Nanobody variants against a Tenacibaculum Rieske protein

A surface rich in glycine, proline and small aliphatic side chains gives a binder few charges to pair with and a good deal of exposed backbone. Such a site on the Rieske 2Fe-2S domain-containing protein from Tenacibaculum poses the problem of covering nonpolar groups while leaving the peptide groups between them with hydrogen-bond partners. The binder is a 126-residue nanobody. All structures and binding effects described here, however reasonable they look, are computed and have not been measured.

Target sequence: MNAIIDLSLPEFSGLLVPGGESQNVIQGRNVFIFRTGASGYRAFDQQCPEQNCSSLMTFNGVEISCPCDDKKYNYLSGGAPLDGKGCNALLYFVTPISNNQLRISR

Starting nanobody: EVQLLESGGGLVQPGGSLRLSCAASGFTVRDYNMSWVRQAPGKGPEWVSGIFALFDLTYYADSVQGRFTISRDNSKNTLYLQMNSLRAEDTAVYYCARRYGGRHVDATLWEFFDSRGQGTLVTVSS

Numbering is sequential along each chain and follows no antibody scheme. Each variant carries one substitution in the nanobody and is compared with the template, the best design so far, which at first is the starting sequence.

For F55S, predicted binding to the target is much lower. In the template, F55 of CDR2 rests against target L82, a loop residue. With serine the nanobody cannot be placed reliably, so there are no new contacts to read. A small hydroxyl side chain is presumably a poor replacement for a ring lying on leucine.

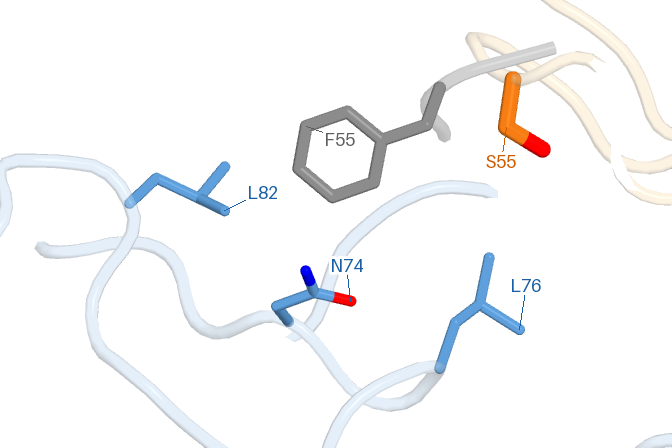
F55S near target N74, L76 and L82, with the old side chain in gray, the new one in orange and target residues in blue. Dashes in these pictures mark polar contacts in a single prediction; only those that persist from model to model count as bonds in the text.

With R99I, the computed affinity for the target falls. R99, in CDR3, forms a salt bridge with target E21, whereas isoleucine makes nonpolar contact with target G19 on the same strand. Arginine's reach or its polar tip seems useful here, although this variant cannot single out the salt bridge as the reason.

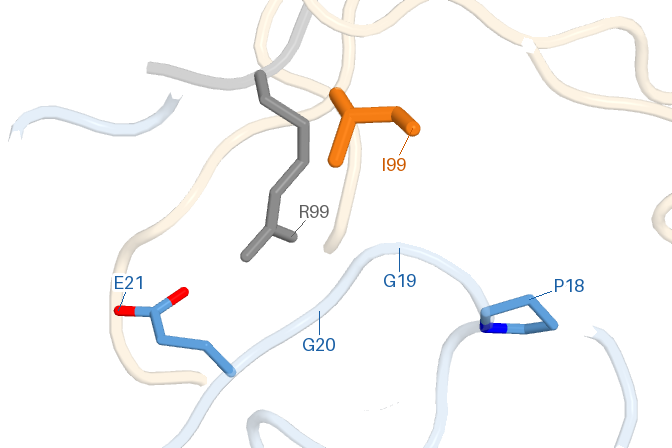
R99I beside the target stretch from P18 to E21.

F52R is expected to leave the nanobody binding far less tightly. The ring of F52, in CDR2, lies among target G19, T36 and L76, which come from separate stretches of the chain. The arginine variant has no dependable bound model. A likely difficulty is burying a charge where no acidic partner is at hand.

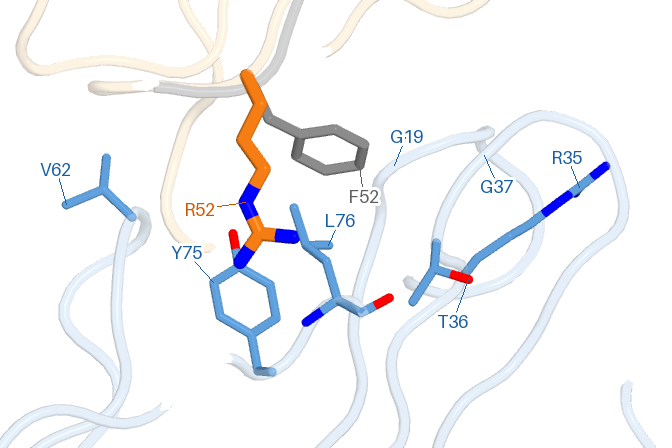
F52R laid onto the template's pose, among target G19, R35, T36, Y75 and L76.

For Y59L, modelled binding is lower. Y59 of CDR2 covers target P18, G19 and G37. Leucine keeps P18 and G37 but trades G19 for T36, while binder F52 loses target T36 and binder A53 loses target V62. The flat ring probably fits this glycine-rich surface better than a branched side chain does.

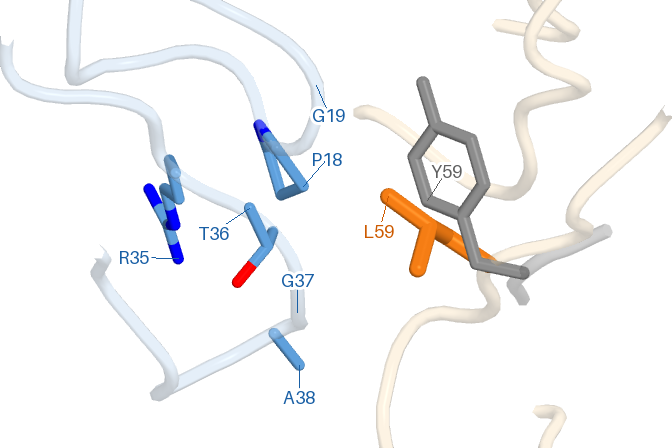
Y59L with target P18, G19, T36 and G37.

With D106F, the predicted affinity rises. D106, in CDR3, has no lasting contact with the target. Phenylalanine lies against target G14, in a short helix, and its backbone makes a hydrogen bond to target S13. Binder F112 also gains target G20, while binder A53 loses target V62. Glycine leaves room for a ring to approach the main chain, which may help seat the loop. D106F joins the template.

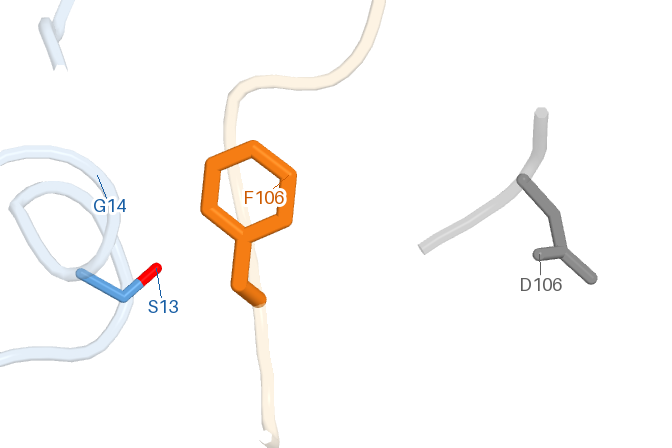
D106F at target S13 and G14, with the earlier binder laid onto the new pose.

F52V is predicted to leave the nanobody binding less tightly. Where phenylalanine presses on target G19, T36 and L76, valine only grazes P18, G19, Y75 and L76. Other contacts shift: binder Y32 reaches target V62, binder W47 gains target V17 as binder L109 loses it, and binder Y59 leaves target G19 and bonds to the backbone of target T36. Valine is nonpolar but apparently too short to fill the space.

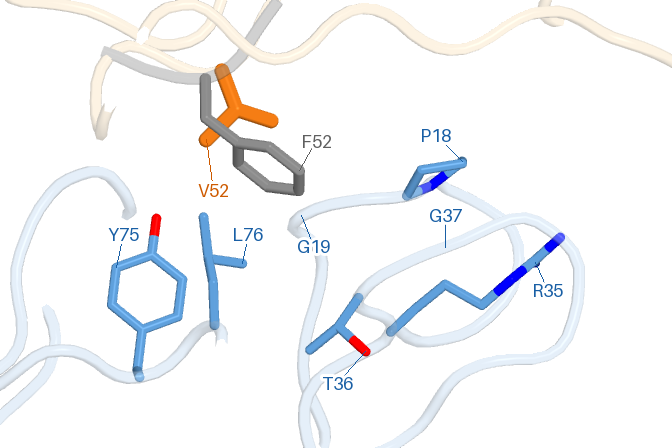
F52V among target P18, G19, T36, Y75 and L76.

For F112H, computed binding is higher. F112 of CDR3 touches target V17 and G20; histidine keeps V17 and meets G14 in place of G20. Binder W47 gains target V17, and binder F106 settles against target S13. A smaller, more polar ring may suit the exposed backbone around this helix. The salt bridge from binder R99 to target E21 disappears, so a better design is possible without it. F112H is carried forward.

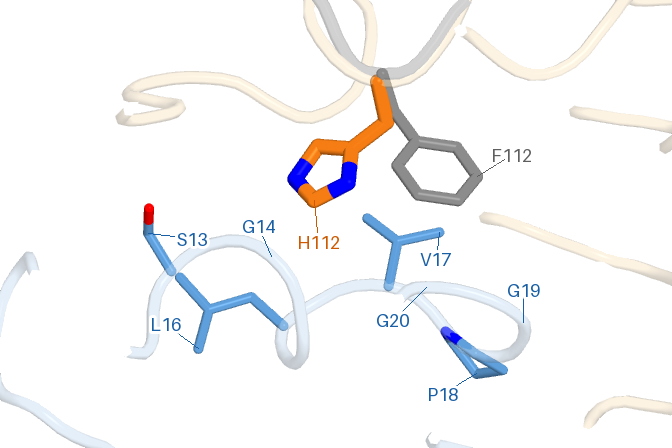
F112H with target S13, G14, V17 and G20.

With F113I, the modelled affinity falls steeply. F113, in CDR3, leans on target V17, whereas isoleucine finds no stable partner. Binder W47 also loses V17, and binder F106 no longer lies against target S13 and G14. The spread of these losses suggests that the ring both covers the valine and supports its neighbours in the nanobody.

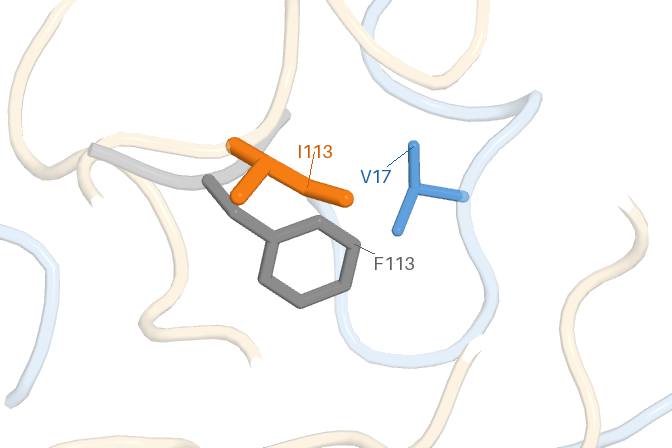
F113I beside target V17.

R99Q is expected to leave the nanobody holding the target much less tightly. In this template R99 donates a hydrogen bond to the backbone of target P18. Glutamine instead bonds to the backbone of target G19 and rests against it, and binder W47 loses target V17. A hydrogen bond to this stretch is apparently not enough, and arginine's length or charged tip may be what counts.

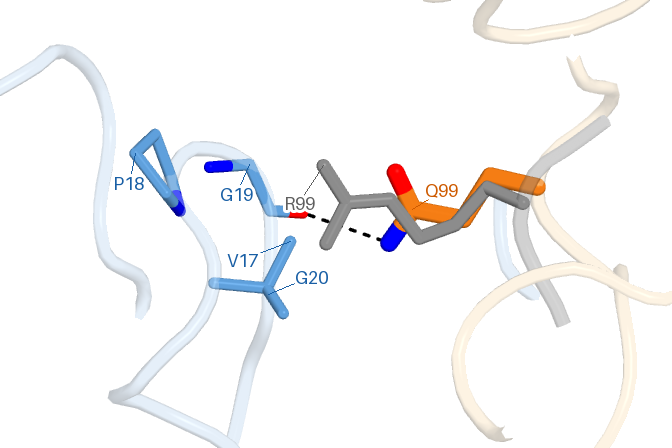
R99Q along target V17, P18, G19 and G20.

For F52N, predicted binding is far lower. The ring's contacts with target G19, T36 and L76 have no counterpart to inspect, because the variant yields no trustworthy pose. Asparagine is both small and polar. Taken with arginine and valine, it suggests that this position needs bulk and nonpolar character together.

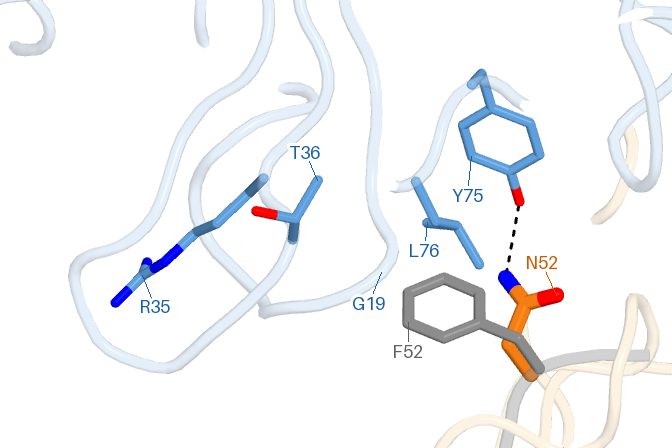
F52N among target G19, R35, T36, Y75 and L76.

With N33W, the computed affinity drops sharply. N33, in CDR1, forms a hydrogen bond with the backbone of target G61, and with tryptophan the binding geometry becomes uncertain. The indole probably cannot reproduce the small amide's bond and may crowd the target loop.

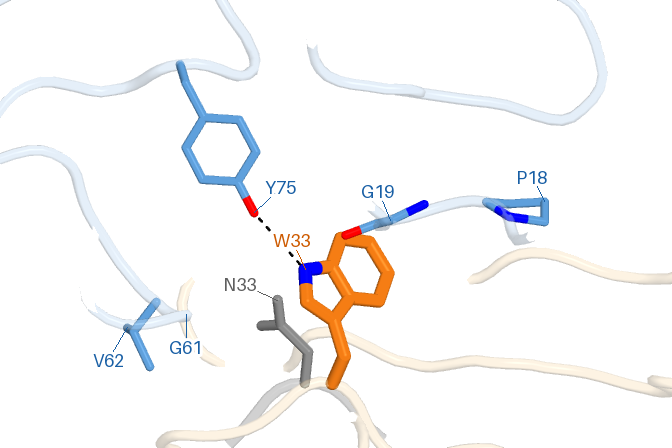
N33W near target P18, G19, G61, V62 and Y75.

R99F is predicted to leave the nanobody binding much less tightly. Phenylalanine has no side-chain donor to replace arginine's bond to the backbone of target P18, and no convincing complex emerges. By inference, bulk alone does not meet the needs of this position.

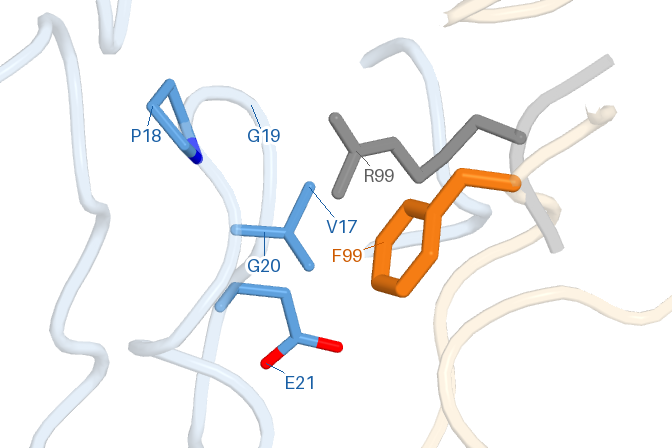
R99F along the target stretch from V17 to E21.

For L54R, modelled binding is much lower. L54 of CDR2 nestles among target N74, Y75, L76 and L82. Arginine leaves that cluster for target V62, and neighbouring binder F55 slides from target L82 to L76. This largely nonpolar recess seems unable to house a long, charged side chain.

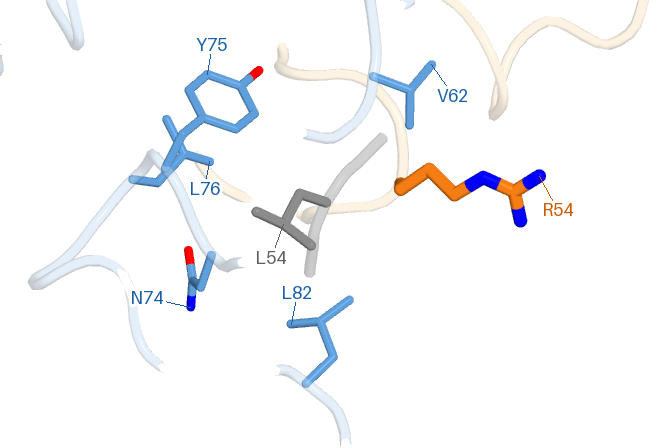
L54R with target V62, N74, Y75, L76 and L82.

With G101R, the predicted affinity rises. G101, in CDR3, only brushes target N60 and G61. Arginine makes a hydrogen bond to the backbone of target N60 and lies along G61 and V62, while binder R103 gains a hydrogen bond to target Q23. The long side chain plausibly spans a gap, offering methylene groups for packing and a polar tip for the backbone. G101R joins D106F and F112H in the template.

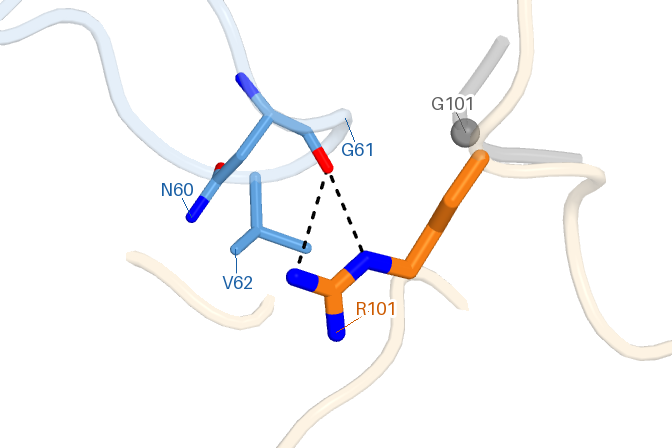
G101R at target N60, G61 and V62.

L54F is expected to leave the nanobody bound far less tightly. Phenylalanine gives up leucine's place among target N74, Y75, L76 and L82 and touches V62 instead, and binder F55 again moves from target L82 to L76. Since a nonpolar ring causes the same displacement as arginine, size and shape are a likelier explanation than charge alone.

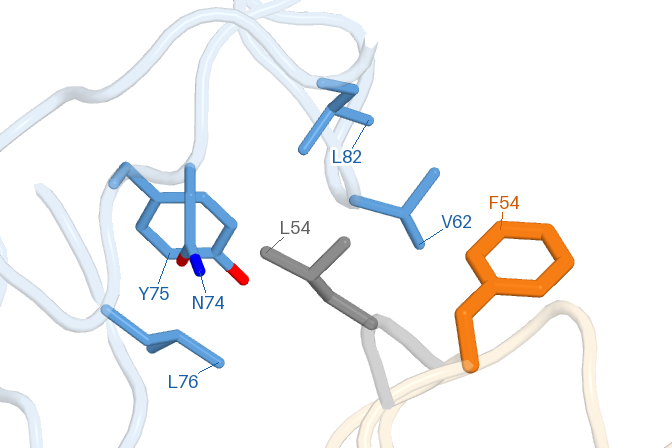
L54F with target V62, N74, Y75, L76 and L82.

For R99T, computed binding is far lower. R99 here bonds to the backbone of target P18 and lies against G19, whereas threonine makes no persistent contact. Binder H112 also loses a hydrogen bond to the backbone of target S13, and binder F113 loses target V17. Threonine seems too short to reach, and the effect appears to spread through CDR3.

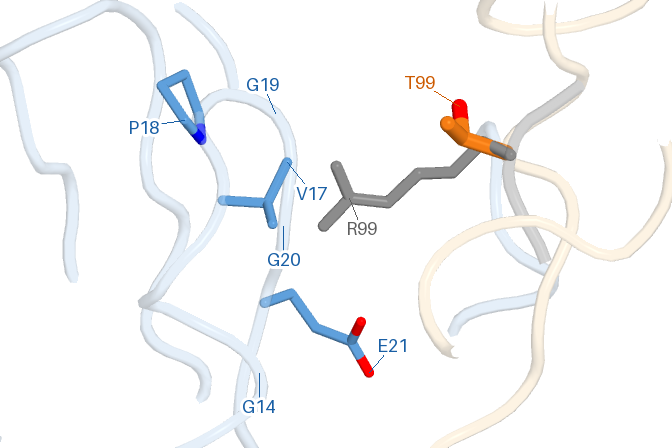
R99T near target G14, V17, P18, G19 and E21.

With Y59N, the modelled affinity falls a long way. Asparagine keeps target G37 and bonds to the backbone of T36, but does not cover P18 and G19 as tyrosine does. Binder N33 switches its hydrogen bond from target G61 to G19, and binder L54 exchanges target N74 and Y75 for V62 and E63. The ring may therefore help set the position of the whole binding face.

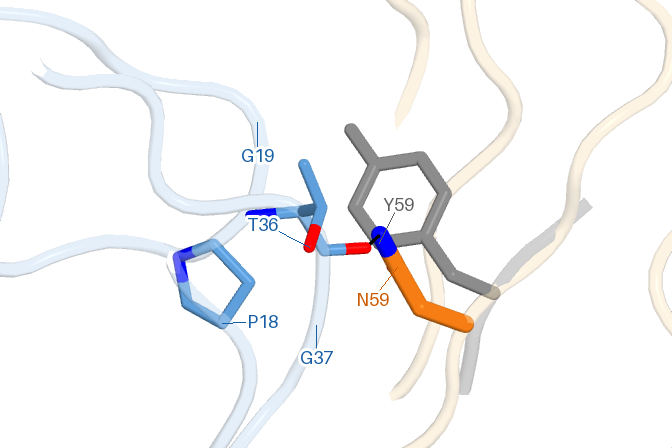
Y59N with target P18, G19, T36 and G37.

L54R, now on the template containing G101R, is predicted to leave the nanobody binding much less tightly. Arginine again sits on target V62, away from N74, Y75, L76 and L82. Binder F55 moves from target L82 to N74 and L76, binder N33 bonds to target G19 in place of G61, and binder R101 loses its contact with G61. The added arginine in CDR3 does not appear to compensate for a displaced CDR2.

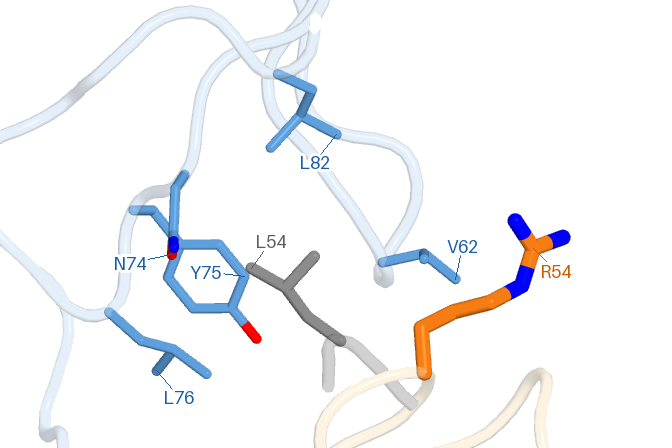
L54R among target V62, N74, Y75, L76 and L82.

The best design overall carries D106F, F112H and G101R, all in CDR3. Its predicted binding is far better than that of the starting nanobody, and its interface is modelled with confidence.

Final nanobody: EVQLLESGGGLVQPGGSLRLSCAASGFTVRDYNMSWVRQAPGKGPEWVSGIFALFDLTYYADSVQGRFTISRDNSKNTLYLQMNSLRAEDTAVYYCARRYRGRHVFATLWEHFDSRGQGTLVTVSS

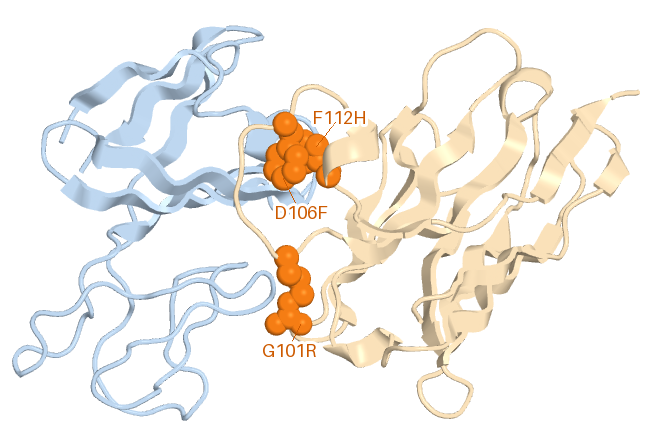
The whole final complex, with the target in pale blue, the nanobody in pale orange and the side chains from G101R, D106F and F112H as orange spheres.

The predictions favor a binder with a closely fitted, largely nonpolar CDR2. That means a large ring at position 52 between target G19, T36 and L76, leucine at 54 among target N74, Y75, L76 and L82, phenylalanine at 55 against target L82, and tyrosine at 59 across target P18, G19 and G37. In CDR3 they favor rings around the target's short helix and the loop after it: phenylalanine at 106 on target G14, histidine at 112 beside target S13, G14 and V17, and phenylalanine at 113 on target V17.

The favored polar side chains mostly address the target's backbone, with a small amide at binder position 33 for target G61, arginine at 99 for target P18, and arginine at 101 for target N60. Binder W47, A53, L57, R103, V105 and L109 also contact the target in the final model, but their preferences are untested.

The predictions argue against small or charged side chains at binder position 52, larger ones at 54, a bulky ring at 33, and replacing the rings at 55, 59 or 113 with smaller side chains. At 99, none of isoleucine, glutamine, phenylalanine or threonine stands in for arginine. The computed gains come from keeping this core, giving loosely engaged CDR3 positions side chains that reach the target, and using a more polar ring next to its exposed backbone.